The target is a LysM peptidoglycan-binding domain-containing protein from an Acidobacteriota bacterium: MASLDELKAKYNAVLEKGHDVGLSVQNLNLEGDKILIRGVVPTDYAKNELWDVVKKIDANVSDAVIDINVQSGLTYKVASGDTLSKIAKRFYGDAGSYPKIFEANRDKLSDPDKIQVGQELKLS

The starting design is a 78-residue minibinder: DESVEEIIRFSVRQAQIFMSDFRQDIERVFEEAAEESGMSREEVLERLQEIFDDLARFMKKHFEYYLDRLERALEEQQ

Here is the predicted structure of the unmutated complex.
């Protein structure tokens, strides 16, 4: 019977990818003999990326319960060097989706190239 | 309440930003090829193809978005 630490090590790539695509972890614990990974992501792309990693680790998902859902209104804090198209590439897999981010933030943004470091932007 | 002039300016500026990123991505492929002994011709061409596919997807969505905004702005003038 694997410990939580052993299962965290096995599924670490899911947590690393989760950071890249905006996973907000809600649960990370043992549930019976399996690791429970529950959380929310901003887009279908992010969810698909996480499931791809899960399947590469163990195609049968024999020792994990993966409960990842898409939630609207999740935010991202703008970092130095970001553009809306770079943010869209990260969270949608597609720079051309930047209008979705711009349109979600029209209350703060009148100009799509005027984002500021530290600004919180809705991703969807 | 959005002017045609603003729509054009935003469209051009966002395309320019993406083209800067596109250029940097190409430069990075060639820099990596020059540094990594054994990077194959096929691997370089595959990565370049991905970059061009990204460009095509971006431009299609980008101009569809701004054409939609332009059409709405022109309808509001009538």
């Amino acid at each position: 019977m694997a410990s939580l630490d052993e299962l965290k090590a096995k599924y670490n790539a899911v947590l690393e990818k989760g950071h890249d695509v905006g996973l907000s972890v809600q649960n990370l614990n043992l549930e019976g003999d399996k690791i429970l990974i529950r959380g929310v992501v901003p887009t279908d792309y992010a969810k698909n990326e996480l499931w791809d990693v899960v399947k590469k680790i163990d195609a049968n998902v024999s020792d994990a319960v993966i409960d990842i859902n898409v939630q609207s209104g999740l935010t991202y804090k703008v970092a130095s060097g970001d553009t809306l198209s770079k943010i869209a590439k990260r969270f949608y897999g597609d720079a051309g989706s930047y209008p979705k981010i711009f349109e979600a933030n029209r209350d703060k943004l009148s100009d799509p190239d005027k984002i500021q470091v530290g600004q919180e932007l809705k991703l969807s | 309440d959005e002017s045609v002039e603003e729509i054009i300016r935003f469209s051009v500026r966002q395309a320019q930003i993406f083209m800067s990123d596109f250029r940097q991505d190409i430069e990075r492929v060639f820099e990596e090829a020059a540094e990594e002994s054994g990077m194959s011709r096929e691997e370089v061409l595959e990565r370049l193809q991905e970059i061009f596919d990204d460009l095509a997807r971006f431009m299609k969505k980008h101009f569809e978005y701004y054409l939609d905004r332009l059409e709405r702005a022109l309808e509001e003038q009538q």

Two binder helices face a site spanning target residues T83 to D113, so lower numbers here always belong to the binder. The site offers packing surfaces at A95, G96, Y98, P99 and P112, along with basic K86, K89 and R106 and acidic D94, E103, D111 and D113.

Every structure and outcome here is a computed prediction, with nothing measured in a lab. Each round mutates the template, the best design so far, and is compared with it.

## Round 1: V12R

V12, on helix 1, has no lasting target contact. Would V12R make a stronger or a weaker candidate?

Stronger, by prediction, and it joins the template. R12 also stays off the target, so contacts don't explain the gain.

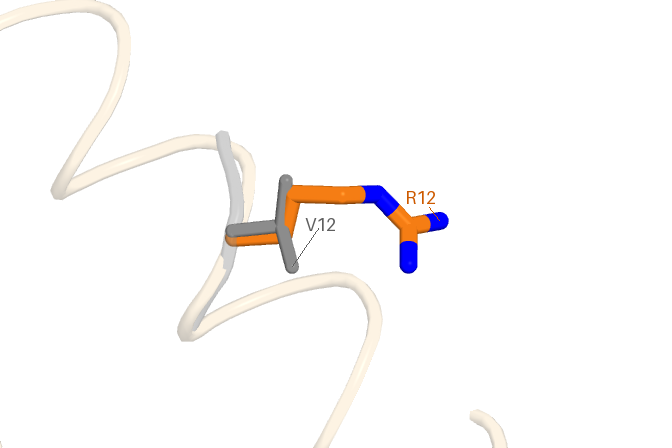
V12R, with the old side chain gray and the new one orange; target residues, blue in other close-ups, are too distant to draw. Only one of the repeated predictions is pictured each time, with dashes for its possible hydrogen bonds; some don't hold up in repeat predictions, and the text doesn't count them.

## Round 2: E6S and D21E

On helix 1, E6 has no stable partner, while D21 forms a salt bridge with target K86. Do E6S and D21E make a better or a worse binder?

A better predicted binder, and both are kept. S6 remains unengaged, while E21 trades the bridge for packing against K86 and hydrogen bonds to target T83 and S85. Glutamate's extra reach may help, though neither mutation is tested alone.

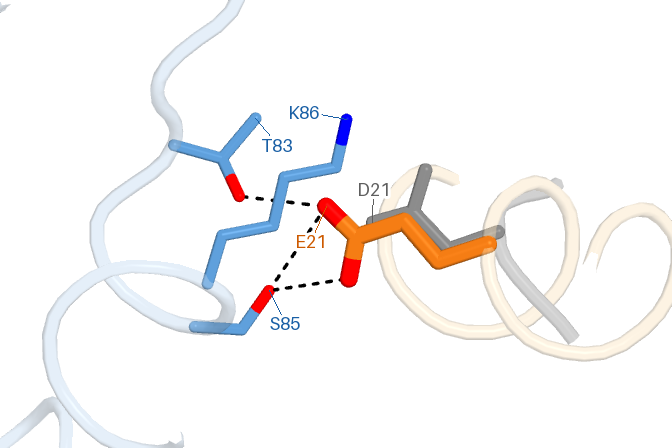
D21E beside target T83, S85 and K86.

## Round 3: Y65N

Y65, on helix 2, rests against target P99 and E103 and hydrogen-bonds to the latter. Does Y65N improve or worsen binding?

It greatly worsens predicted binding, leaving no reliable placement on the target. Asparagine is probably too small to replace the ring's packing or reach E103.

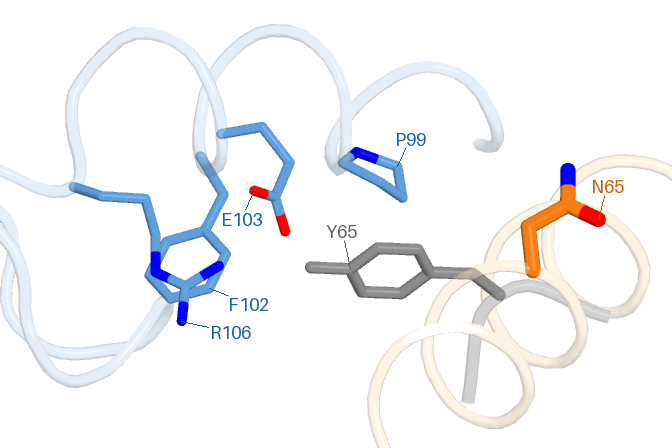
Y65N overlaid on the template's pose, near target P99 and E103.

## Round 4: Q14M

Q14, on helix 1, lies against target Y98 and P112. Any binding benefit from Q14M?

None; it is a large predicted liability, and the binder's position becomes uncertain. Methionine is similar in size but lacks the polar amide, which may matter in this template.

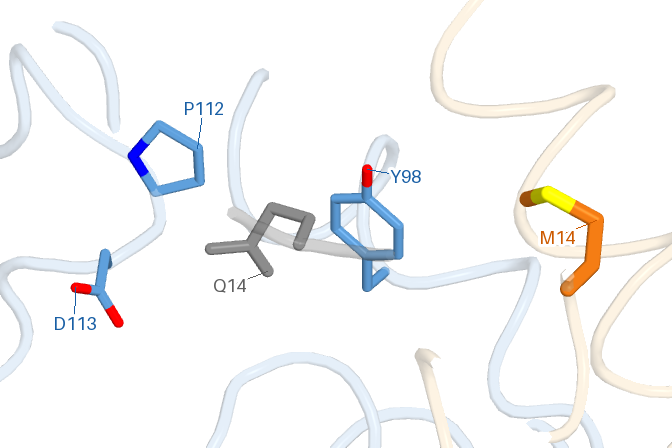
Q14M overlaid on the template's pose, near target Y98 and P112.

## Round 5: F10S and Q24E

On helix 1, F10 covers target D111 and P112, while Q24 makes no regular contact. After F10S and Q24E, does the binder bind more or less avidly?

Apparently neither; predicted binding is about level, and the template stays. S10 hydrogen-bonds to D111, E24 grazes target K86, and binder Y66 loses its hydrogen bond to target Y98. The new polar contact may offset the losses.

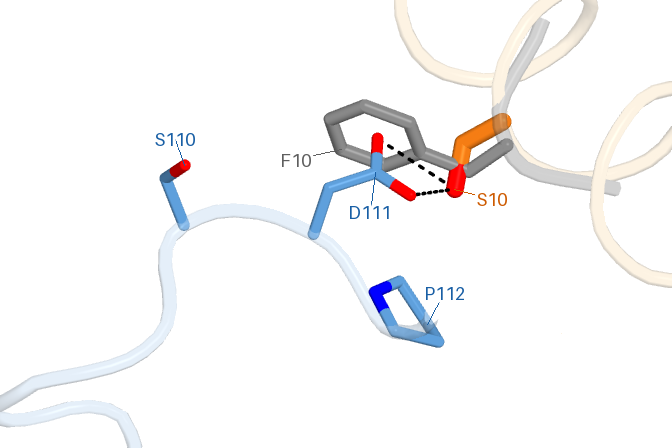
F10S beside target S110, D111 and P112.

## Round 6: F10G, R13K, F18Y and R57N

F10 meets target D111 and P112, R13 forms a salt bridge with D113, F18 touches A95, and helix 2's R57 sits near like-charged K89. Would F10G, R13K, F18Y and R57N give a stronger or a weaker candidate?

Neither; it is predicted to be about equivalent and is not adopted. G10 loses contact, K13 touches D113 without the bridge, and Y66's hydrogen bond disappears. Y18 still meets A95, N57 hydrogen-bonds to target D94, and Y65 picks up target F102. Gains and losses plausibly cancel.

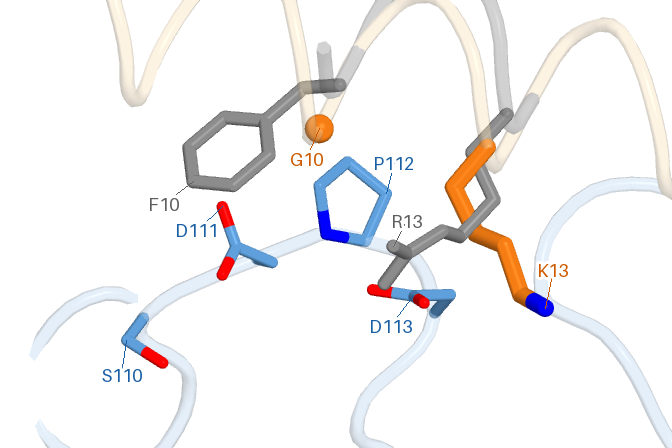
R13K and F10G beside target D111, P112 and D113.

## Round 7: F10S and E71R

F10 leans on target D111 and P112, whereas E71, on helix 2, has no consistent contact. Do F10S and E71R make the binder better or worse?

Much worse, by prediction, with no dependable bound arrangement. F10S is tolerated in round 5, which casts suspicion on the charge reversal, though E71R is not isolated.

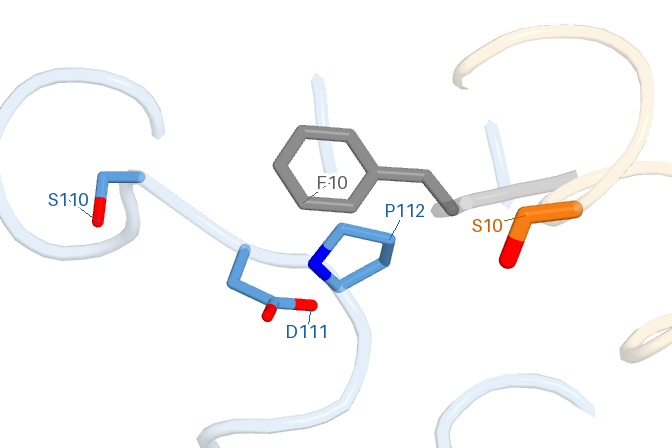
F10S overlaid on the template's pose, near target D111 and P112.

## Round 8: Q14N, E21D, D54N and Y65F

Q14 touches target Y98 and P112, and E21 engages T83, S85 and K86. On helix 2, D54 pairs with K89, and Y65 meets P99 and E103. Do Q14N, E21D, D54N and Y65F improve or worsen binding?

They sharply worsen modelled binding, and no convincing complex emerges. Two side chains shorten, a charge vanishes and a hydroxyl goes, any of which could contribute.

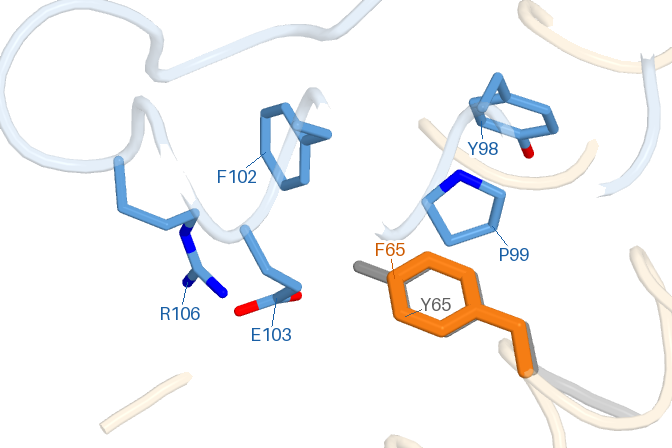
Y65F with target Y98, P99, F102 and E103.

## Round 9: R13K and K61I

R13 forms a salt bridge with target D113. K61, on helix 2, forms another with D94 and touches G96. Any benefit from R13K with K61I?

None; the predicted cost is large. K13 keeps its bridge, but I61 retains only G96. Isoleucine cannot pair with D94, a plausible cause, although R13K may share the blame.

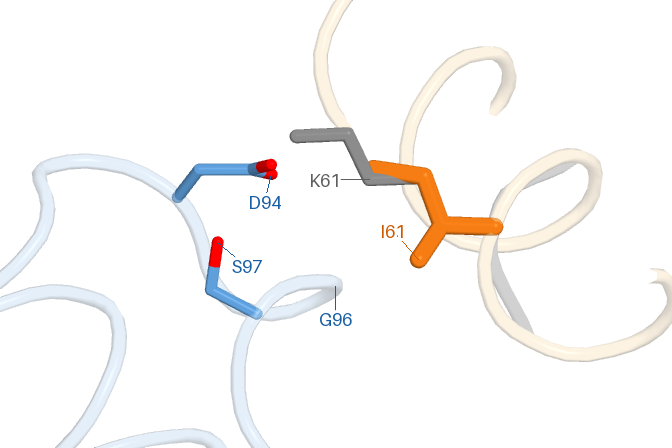
K61I beside target D94, G96 and S97.

## Round 10: F58Y and Y65F

On helix 2, F58 covers target A95, G96 and Y98, while Y65 touches P99 and hydrogen-bonds to E103. After F58Y and Y65F, is binding more or less avid?

Far less avid, the prediction says. Y58 keeps the same partners, and F65 contacts target Y98, P99, F102 and E103, but the hydrogen bonds from positions 65 and 66 are gone. Removing one hydroxyl, or crowding another into a packed spot, may be costly.

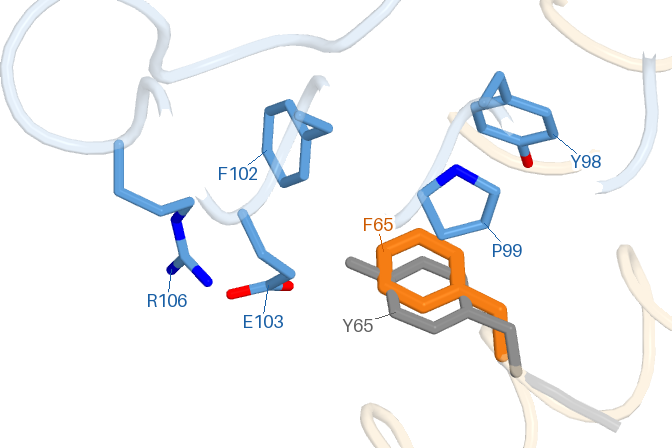
Y65F beside target Y98, P99, F102 and E103.

## Round 11: E2D

E2, in a loop at the binder's start, has no settled target partner. Would E2D make a stronger or a weaker candidate?

Weaker, as modelled. D2 gains a salt bridge with target R106, and E21 adds packing against T83, but F10 leaves D111 and Q14 leaves P112. The new bridge may come at the expense of helix 1's fit.

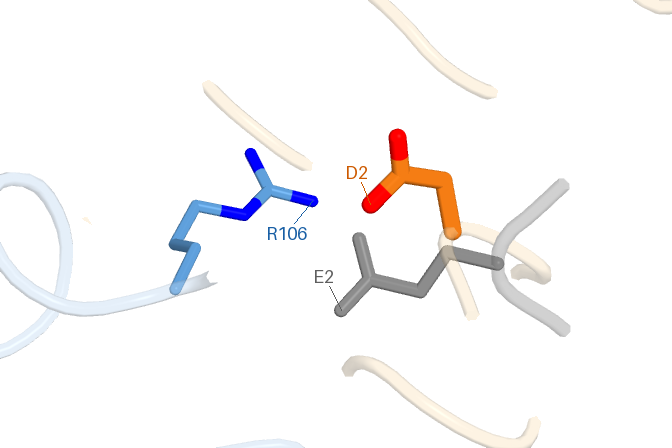
E2D beside target R106.

## Round 12: Q14M and L74I

Q14 adjoins target Y98 and P112, while L74, on helix 2, makes no sustained contact. Do Q14M and L74I yield a better or a worse binder?

A far worse predicted binder, which cannot be placed with confidence. This resembles Q14M alone, so L74I apparently offers no rescue.

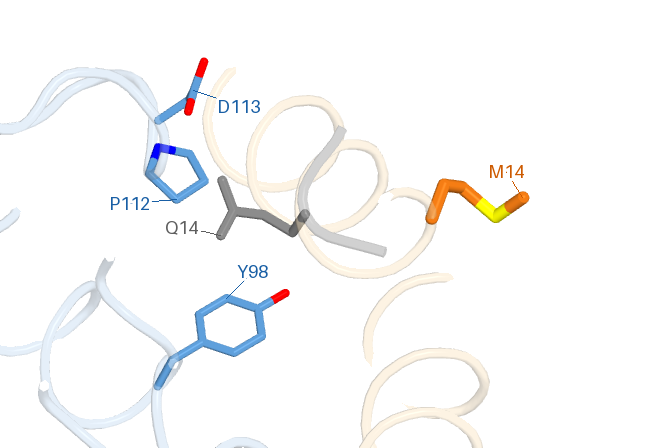
Q14M overlaid on the template's pose, near target Y98, P112 and D113.

## Round 13: Q16A

Q16, on helix 1, has no persistent contact with the target. Does Q16A improve or worsen binding?

It severely worsens predicted binding, and the bound position is unresolved. The contacts offer no explanation.

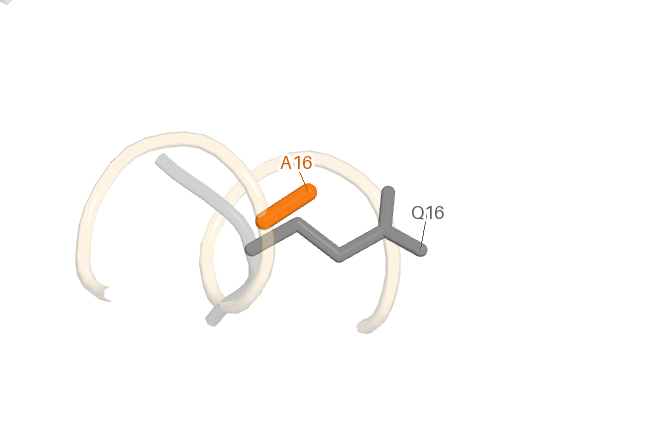
Q16A overlaid on the template's pose, with no target residue near enough to draw.

## Round 14: Y66K and R69E

On helix 2, Y66 hydrogen-bonds to target Y98, and R69 lies near similarly charged R106. Any benefit from Y66K and R69E?

None; they are a major predicted liability, with no trustworthy complex. Rounds 5 and 6 tolerate losing Y66's hydrogen bond, so the missing ring or the altered charges seem likelier causes.

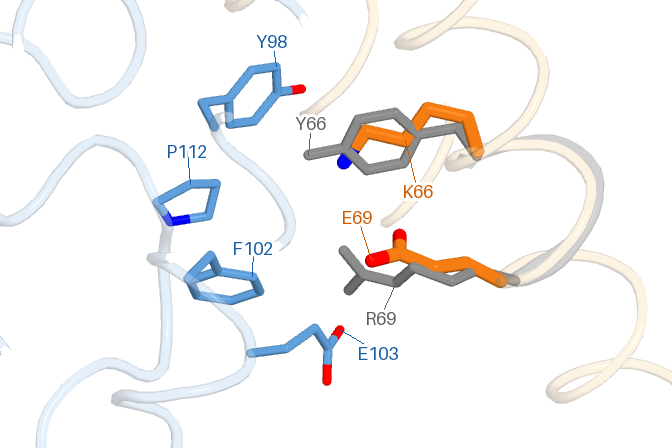
Y66K and R69E overlaid on the template's pose, near target Y98, F102 and E103.

## Round 15: I17N

I17, on helix 1, nestles against target T83. After I17N, does the binder hold on more or less avidly?

Much less avidly, by prediction, and no clear docking position remains. Polar asparagine probably cannot replace isoleucine's hydrophobic packing.

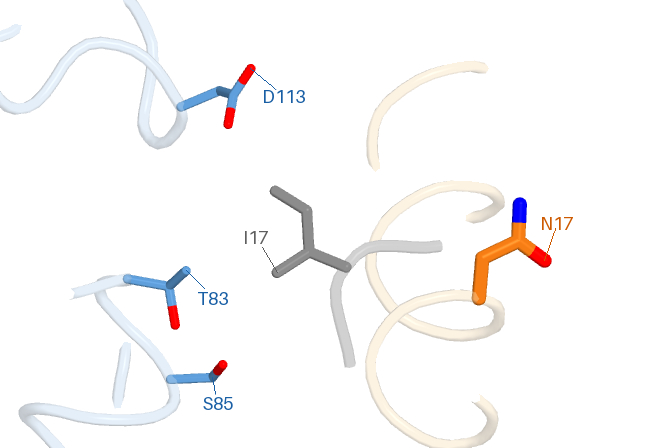
I17N overlaid on the template's pose, near target T83, S85 and D113.

## Round 16: R13K

R13 lies against target D113 and forms a salt bridge with it. Would R13K alone make a stronger or a weaker candidate?

Weaker, the prediction suggests. K13 bridges to target D111 instead, Q14 replaces E21 as hydrogen-bond partner to S85, and E21 adds packing against T83. Lysine behaves differently in rounds 6, 9 and 16, so arginine's broad charged tip may hold D113 more consistently.

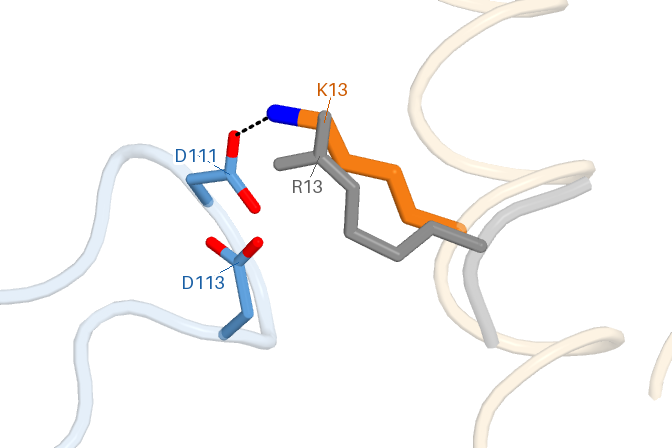
R13K beside target D111 and D113.

## Round 17: E2D, F10S, Q14M and S37G

Loop residues E2 and S37 lack stable partners, F10 touches target D111 and P112, and Q14 meets Y98 and P112. Do E2D, F10S, Q14M and S37G make a better or a worse binder?

A better predicted binder, and all four are kept. D2 bridges to target R106, S10 only brushes D111 and P112, M14 fits against Y98, P112 and D113, and G37 stays unengaged. I17 also reaches D113 and R57 bridges to D94, while Y66's hydrogen bond goes.

E2D and Q14M each hurt alone, so context matters. Perhaps the smaller S10 makes room for methionine, but no single mutation can take the credit.

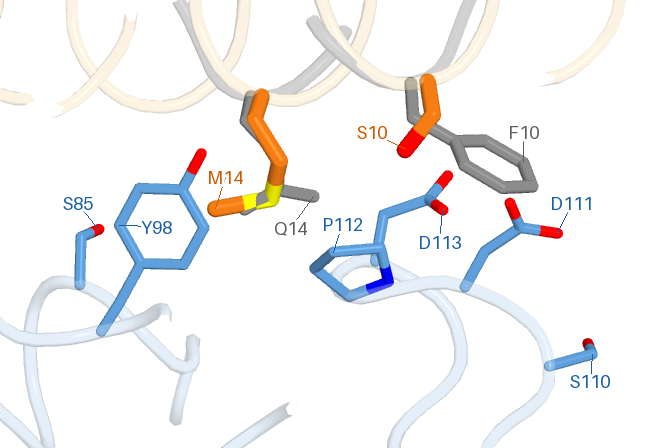
Q14M and F10S beside target Y98, D111, P112 and D113.

## What does this target want?

The best design comes from round 17 and carries E2D, E6S, F10S, V12R, Q14M, D21E and S37G. It is predicted to be far better than the start, with a confidently modelled interface.

Its sequence is: DDSVESIIRSSRRMAQIFMSEFRQDIERVFEEAAEEGGMSREEVLERLQEIFDDLARFMKKHFEYYLDRLERALEEQQ

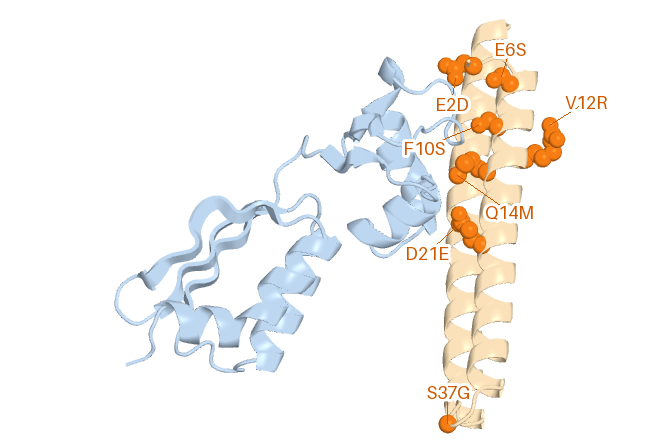
The final complex, with the target pale blue, the binder pale orange and side chains that differ from the start as orange spheres.

On helix 1, the predictions favor arginine at 13 for target D113, a hydrophobic side chain at 17 against T83, and probably glutamate at 21 to reach T83 and S85. F18 supplies a ring against A95. Position 10 can be small in some combinations, and methionine at 14 is favored only alongside the other round 17 mutations.

On helix 2, they favor keeping F58 over target A95, G96 and Y98, a positive K61 for D94, and Y65 with its ring on P99 and hydroxyl at E103. H62's hydrogen bond to Y98 and the salt bridges from D54 to K89, R57 to D94 and loop residue D2 to R106 round out the modelled interface.

The predictions disfavor small polar replacements at 17 or 65, lysine alone at 13, alanine at 16, and the pairs R13K with K61I, F58Y with Y65F, and Y66K with R69E. They also caution against judging by contacts alone, since a new salt bridge can accompany a setback and residues with no lasting target contact can shift the outcome either way.